Researcher: The starting design is a nanobody against a RICIN domain-containing protein from Pseudoalteromonas.

Target: MSNNEYAISSQLSGLCMQIENASTSNGAKLEQWVCDHAKASQRFTLNSTGDDYFELKSSLSNKCVDIAGKLQTYGADIVQWQCYNGDNQRFQFIE

Nanobody: DVQLQASGGGSVQAGGSLRLSCVASQNISRFQSVGWYRQVPGSQRERVALIVAGLLFIAGSVEGRFTISRDNAKNSIYLQMNNLKPEDSAVYYCRAYRGRPYWGQGTQVTVSS

How does it sit?

Modeller: All structures and binding effects here are computed, not measured. Numbering is sequential along each chain, without an antibody scheme.

The binder's CDR2 and adjoining framework run alongside a target strand: Gly54, Leu56, Ile58 and Gly60 form backbone hydrogen bonds with the target's Gln11, Ser9, Ala7 and Glu5, respectively. CDR3 meets the target's Ile94 and Glu95, and framework Tyr37 and Arg47 also hold that glutamate.

Researcher: What does histidine in place of the binder's Phe57 do?

Modeller: This CDR2 ring rests against the target's Ile8, Leu46 and Phe93. The edit is predicted to impair binding. The binder docks differently, with histidine against target Ile67, Asp87 and Phe91 and bonded to Arg90's backbone. The original hydrophobic patch probably disfavors a polar ring.

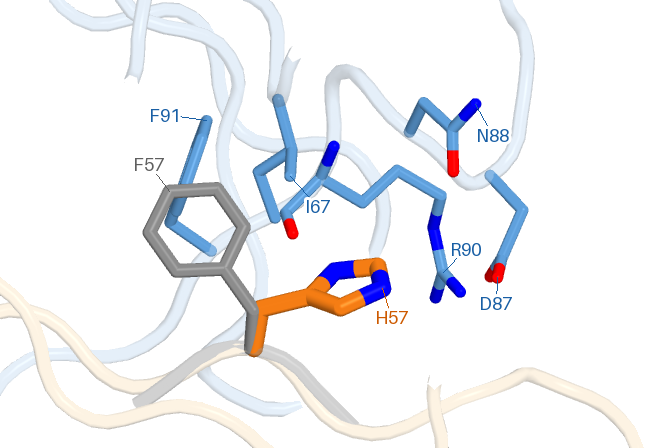
Histidine in place of Phe57, binders superimposed, near target Ile67 and Phe91, with the old side chain gray, the new orange and target residues blue. The close-ups each come from a single predicted structure, whose polar contacts are dashed; only those that persist from model to model count as bonds in the text.

Researcher: And serine in place of Leu55?

Modeller: Leu55, in CDR2, contacts target Ile8. Serine is predicted to impair binding. It only grazes Ile8 and Ser9, and binder Phe57 loses target Phe93, suggesting that nonpolar bulk helps seat the loop.

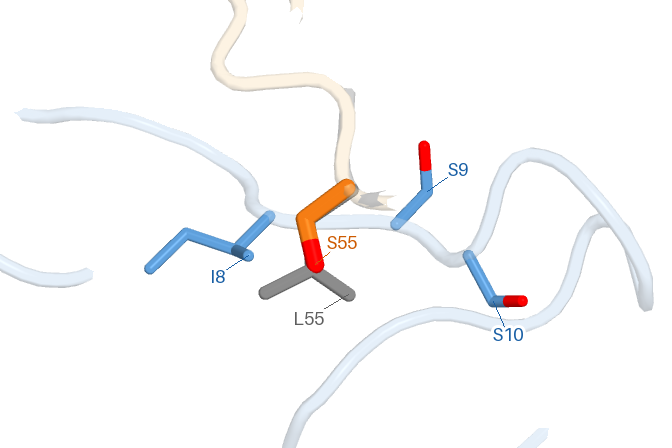
Serine in place of Leu55, beside target Ile8 and Ser9.

Researcher: Tyrosine in place of Phe57?

Modeller: That adds a hydroxyl to the ring facing target Ile8, Leu46 and Phe93. It is predicted to impair binding severely. No reliable docking emerges, perhaps because the hydroxyl is costly to bury.

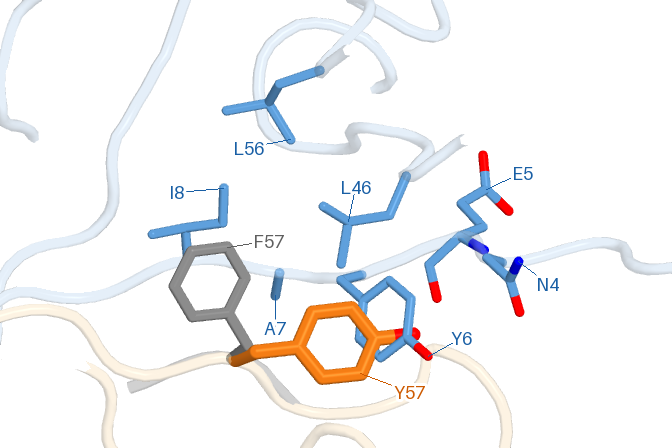
Tyrosine in place of Phe57, overlaid on the earlier pose near target Ile8 and Leu46.

Researcher: What about serine in place of Tyr97, in CDR3?

Modeller: Tyr97 lies against target Ile94 and Glu95. This edit is predicted to improve binding, and the design becomes the current lead. Serine touches Ile94 and hydrogen-bonds to its backbone, which a short side chain probably reaches more easily. Binder Arg47 gains target Leu46, while binder Phe57 loses target Phe93.

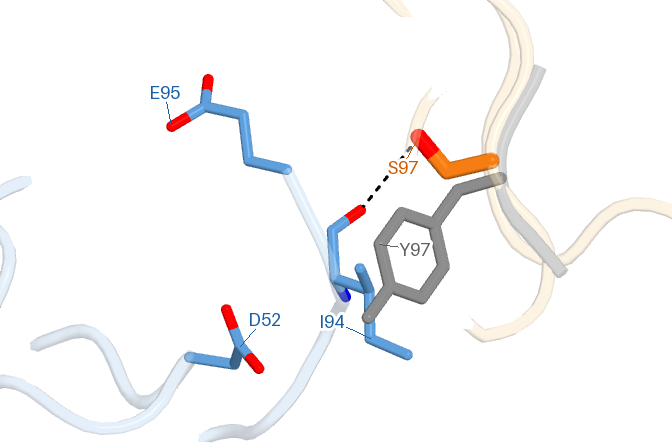
Serine in place of Tyr97, beside target Ile94 and Glu95.

Researcher: Aspartate in place of Gly54?

Modeller: Gly54 pairs with the backbone of target Gln11. In this lead, aspartate is predicted to impair binding. The bond persists, and the contacts offer no explanation.

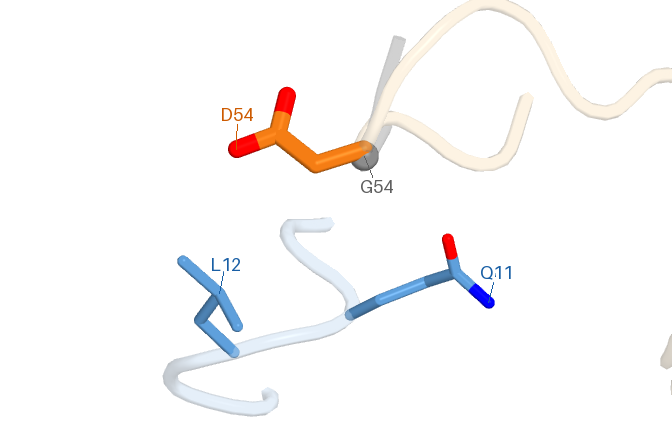
Aspartate in place of Gly54, near target Gln11 and Leu12.

Researcher: Phenylalanine in place of Leu56?

Modeller: The binder's Leu56 bonds to target Ser9 through its backbone and leans on Gln11. The larger ring is predicted to impair binding. Both contacts survive and binder Ser33 gains target Phe93, so the cause is unclear.

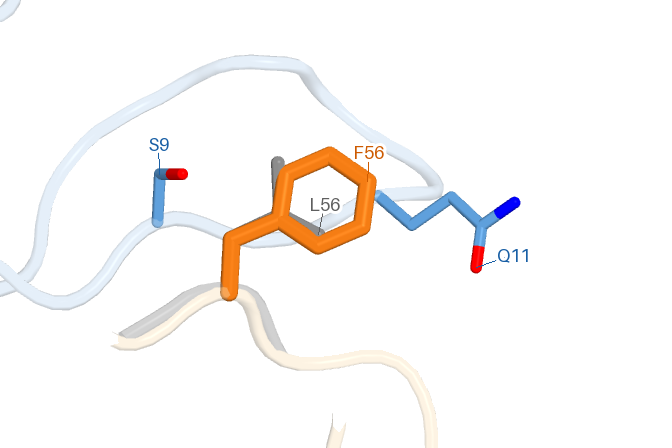
Phenylalanine in place of Leu56, beside target Ser9 and Gln11.

Researcher: How about glycine in place of Leu50?

Modeller: This CDR2 residue has no consistent target contact in the current lead. Removing its side chain is predicted to impair binding greatly. Glycine has none either, though binder Arg47 gains target Phe93. Leucine may brace the binding face.

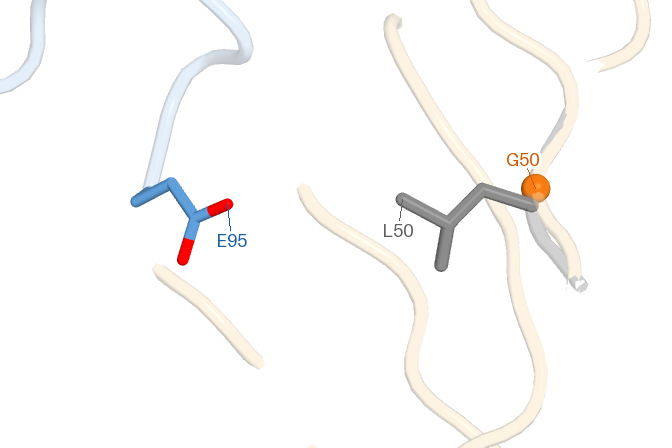
Glycine in place of Leu50, with target Glu95.

Researcher: Proline in place of Ile58?

Modeller: Ile58 pairs backbone to backbone with target Ala7. Proline is predicted to impair binding sharply. The binder shifts, setting it against target Tyr53 and Gln92. Lacking an amide hydrogen, proline probably breaks the strand pairing.

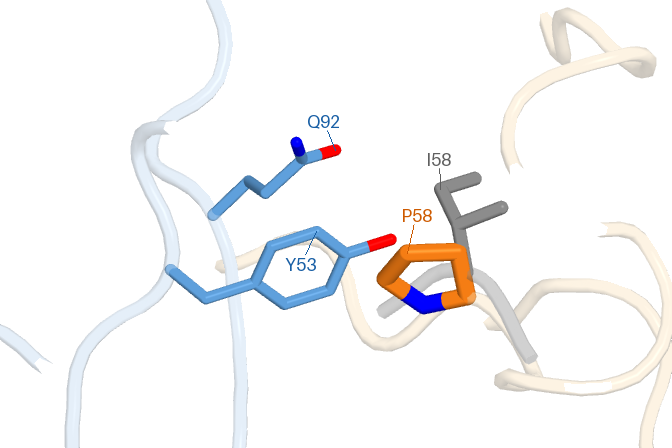
Proline in place of Ile58, binders superimposed, near target Tyr53 and Gln92.

Researcher: In CDR1, isoleucine in place of Gln32?

Modeller: Gln32 only brushes target Ile94. The edit is predicted to impair binding markedly. Isoleucine settles against Ile94, while binder Arg47 loses target Leu46. These small changes hardly explain so large an effect.

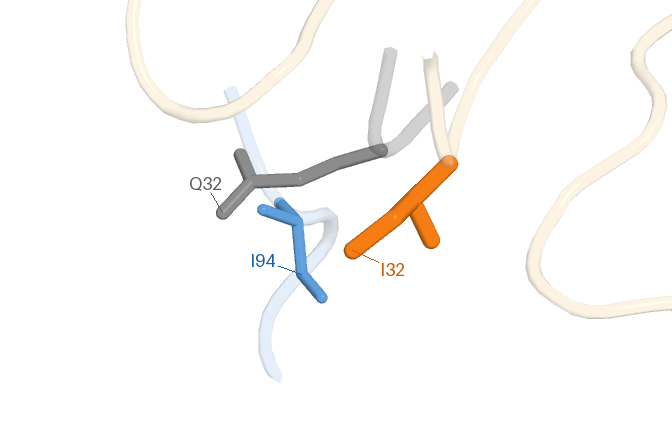
Isoleucine in place of Gln32, beside target Ile94.

Researcher: Isoleucine in place of Val52?

Modeller: Val52, in CDR2, touches target Phe93. Isoleucine is predicted to improve binding and joins Ser97 in the current lead. It keeps Phe93, and binder Pro101 gains target Ile94. The extra carbon plausibly fills space beside the aromatic ring.

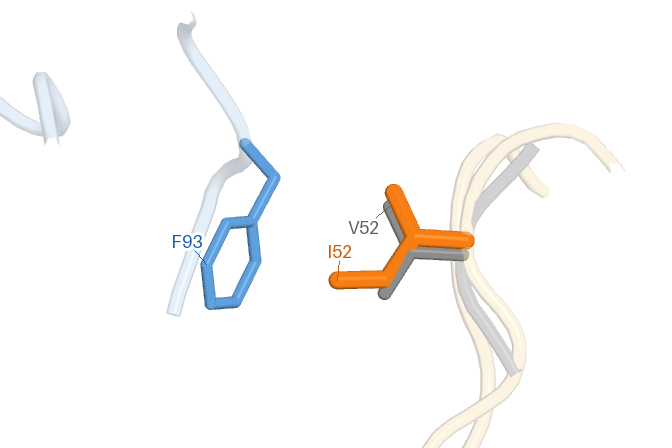
Isoleucine in place of Val52, beside target Phe93.

Researcher: Proline in place of Gly54?

Modeller: The glycine still bonds to target Gln11. Proline is predicted to impair binding heavily. It keeps that bond and reaches target Leu12, but binder Tyr37 loses target Glu95, and binder Leu50 loses a contact this lead has with target Phe93. The rigid ring may distort the loop.

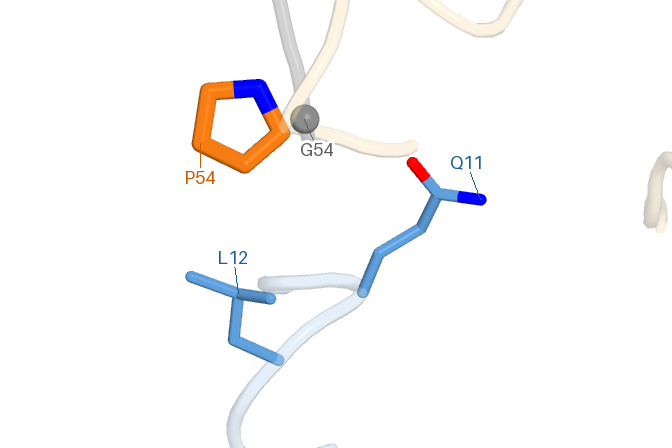
Proline in place of Gly54, near target Gln11 and Leu12.

Researcher: And proline in place of Leu56?

Modeller: That leucine pairs with target Ser9 and touches Gln11. The edit is predicted to impair binding severely. The binder cannot be placed with confidence, probably because proline interrupts the backbone pairing.

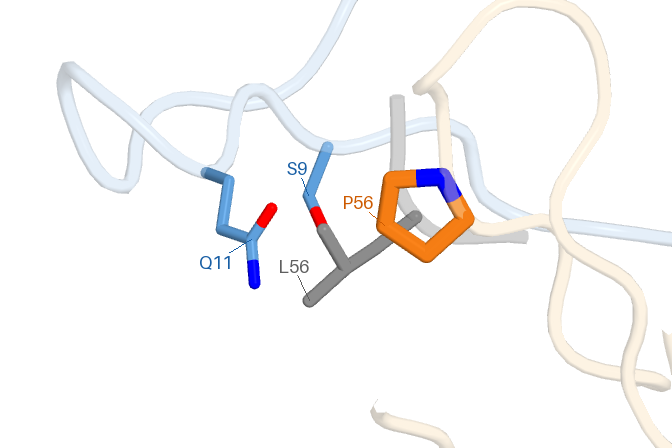
Proline in place of Leu56, with target Ser9 and Gln11.

Researcher: What does aspartate in place of Gly54 do in the current lead?

Modeller: Glycine's contact remains the backbone bond to target Gln11. Here aspartate is predicted to improve binding, and it is carried forward. The bond stays, binder Leu55 gains target Leu71 and Tyr74, and binder Ser33 gains target Phe93. Binder Arg47 and Pro101 release target Leu46 and Ile94, respectively. Only Ile52 distinguishes this from the earlier aspartate design, so the benefit appears to depend on it.

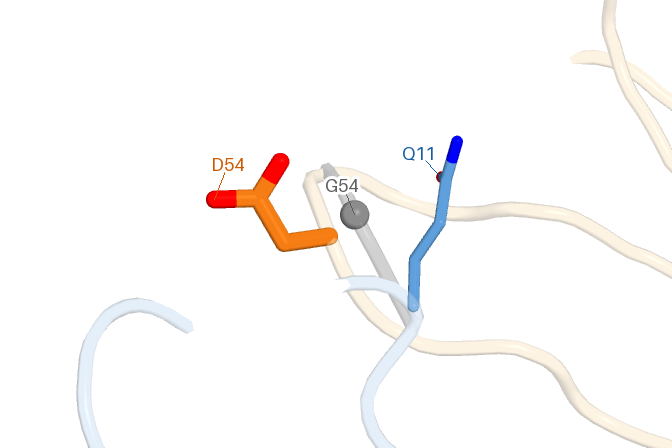
Aspartate in place of Gly54, beside target Gln11.

Researcher: Glutamine in place of Arg95?

Modeller: This CDR3 arginine lies against target Phe93 and Glu95 and bonds to Ile94's backbone. Predicted binding is essentially unchanged, so the lead keeps arginine. Glutamine only skims Ile94 and Glu95, and binder Leu55 loses target Tyr74. Binder Arg47 regains target Leu46, which may compensate.

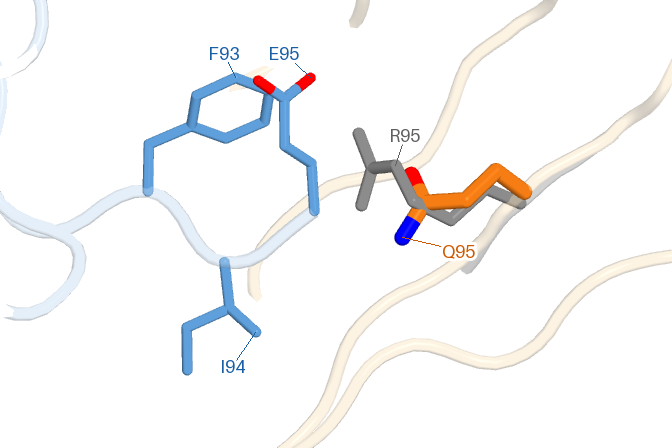
Glutamine in place of Arg95, near target Phe93, Ile94 and Glu95.

Researcher: Tyrosine in place of Ser97?

Modeller: Ser97 touches target Ile94 and bonds to its backbone. Restoring tyrosine is predicted to impair binding greatly. It bonds to target Asp52 instead, while binder Tyr37 and Ser33 lose target Glu95 and Phe93, respectively. The ring probably fits poorly beside the target's tail.

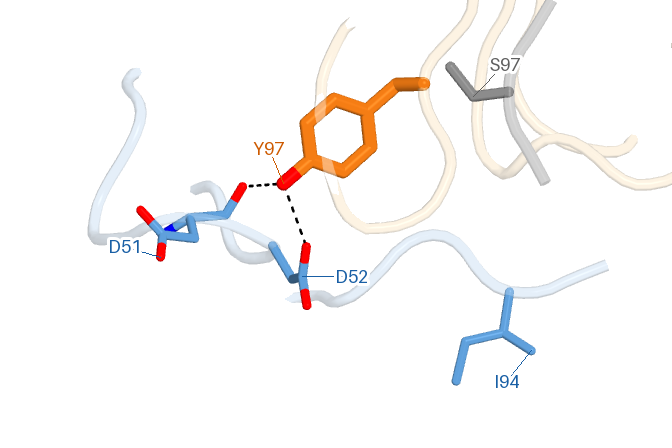
Tyrosine in place of Ser97, near target Asp52 and Ile94.

Researcher: Valine in place of Pro101?

Modeller: Pro101, in CDR3, rests on target Glu95. Valine is predicted to impair binding substantially. It contacts Ile94 instead, binder Leu55 loses target Leu71 and Tyr74, and binder Arg95 loses target Phe93. Proline's rigidity may hold CDR3 in position.

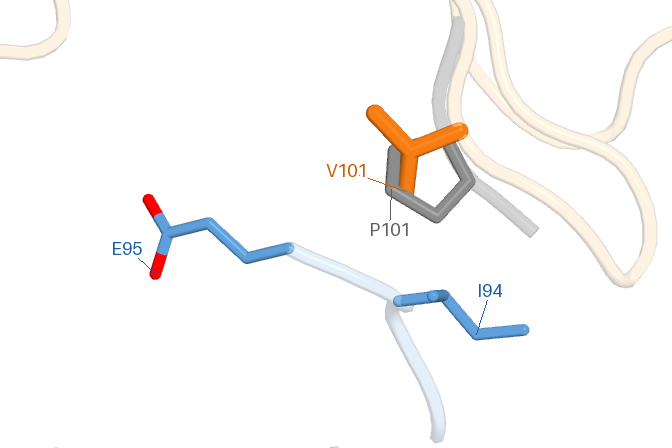
Valine in place of Pro101, beside target Ile94 and Glu95.

Researcher: Proline in place of Phe57?

Modeller: The ring now sits among target Tyr6, Ile8 and Leu71. This edit is predicted to impair binding sharply. The binder adopts another pose, with proline against target Ile67 and Phe91. Lost aromatic packing and a kinked strand probably both contribute.

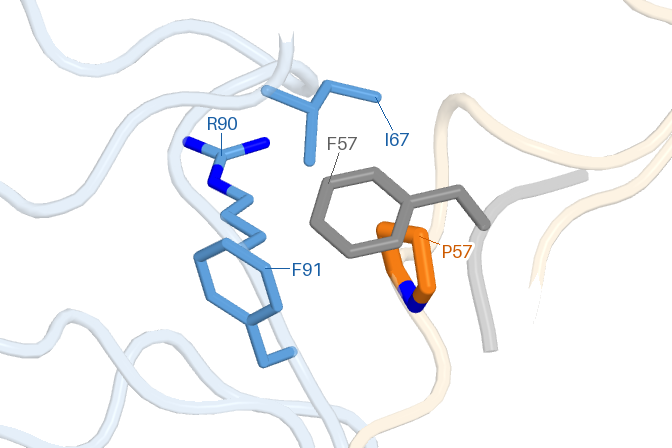
Proline in place of Phe57, binders superimposed, near target Ile67 and Phe91.

Researcher: Methionine in place of Leu56?

Modeller: The leucine still engages target Ser9 and Gln11. Binding is predicted to stay about level, and the lead is unchanged. Methionine keeps both contacts, suggesting a flexible nonpolar chain suffices. Binder Ala53 gains a bond to Gln11, while binder Leu55 loses target Leu71 and Tyr74.

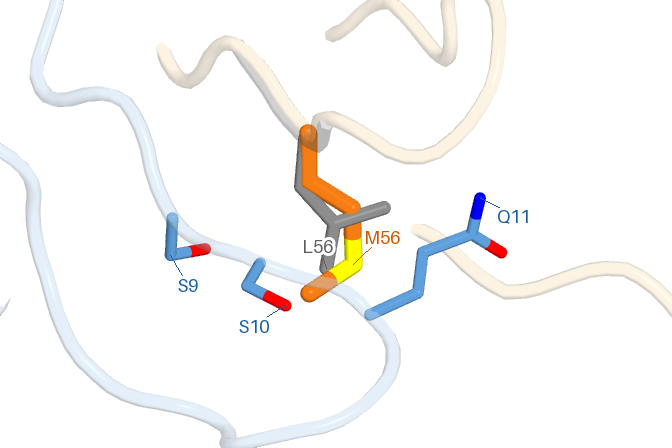
Methionine in place of Leu56, beside target Ser9 and Gln11.

Researcher: Glycine in place of Gln32?

Modeller: Gln32 makes only glancing contact with target Ile94. Glycine is predicted to impair binding strongly. It scarcely reaches Ile94 and Glu95. Binder Ile52 and Phe57 gain hydrophobic contacts, but target Glu95 loses its hydrogen bond to binder Tyr37 and salt bridge to Arg47. Since isoleucine also fares poorly, glutamine may support the binder's loop structure.

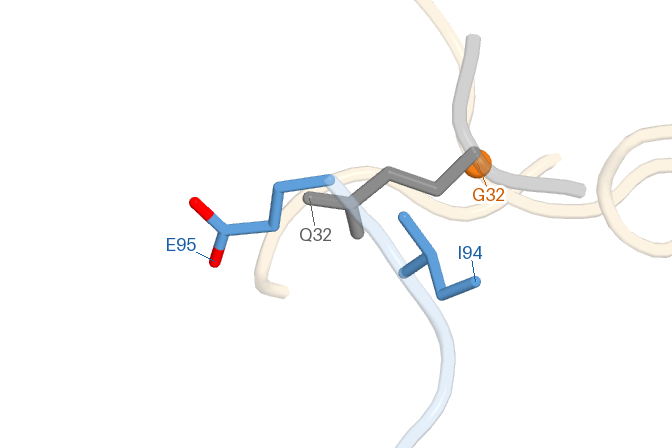
Glycine in place of Gln32, near target Ile94 and Glu95.

Researcher: Which design is best overall?

Modeller: The one with isoleucine in place of Val52, aspartate in place of Gly54 and serine in place of Tyr97. Together these are predicted to improve binding greatly over the start.

Final design: DVQLQASGGGSVQAGGSLRLSCVASQNISRFQSVGWYRQVPGSQRERVALIIADLLFIAGSVEGRFTISRDNAKNSIYLQMNNLKPEDSAVYYCRASRGRPYWGQGTQVTVSS

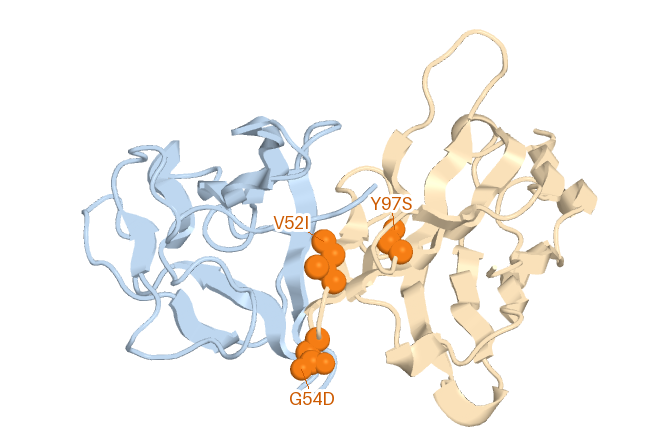
The final complex, target pale blue and binder pale orange, with side chains that differ from the start as orange spheres.

Researcher: What does this target want from a binder?

Modeller: The predictions favor unbroken backbone pairing between binder positions 54 to 60 and the target's Glu5 to Gln11. Around it they favor nonpolar binder side chains: Phe57 and Leu55 against target Ile8 and Leu71, Ile52 against target Phe93, and leucine or methionine at 56. Asp54 is favored only alongside Ile52.

At the target's tail, they favor a small hydrogen-bonding serine at binder position 97, with Tyr37 and Arg47 holding target Glu95. Binder position 95 accepts arginine or glutamine, while Gln32, Leu50 and Pro101 are best kept despite their modest contacts.

In the binder, they disfavor proline at 54, 56, 57 or 58, polar rings at 57, serine at 55, and bulky aromatics at 56 or 97.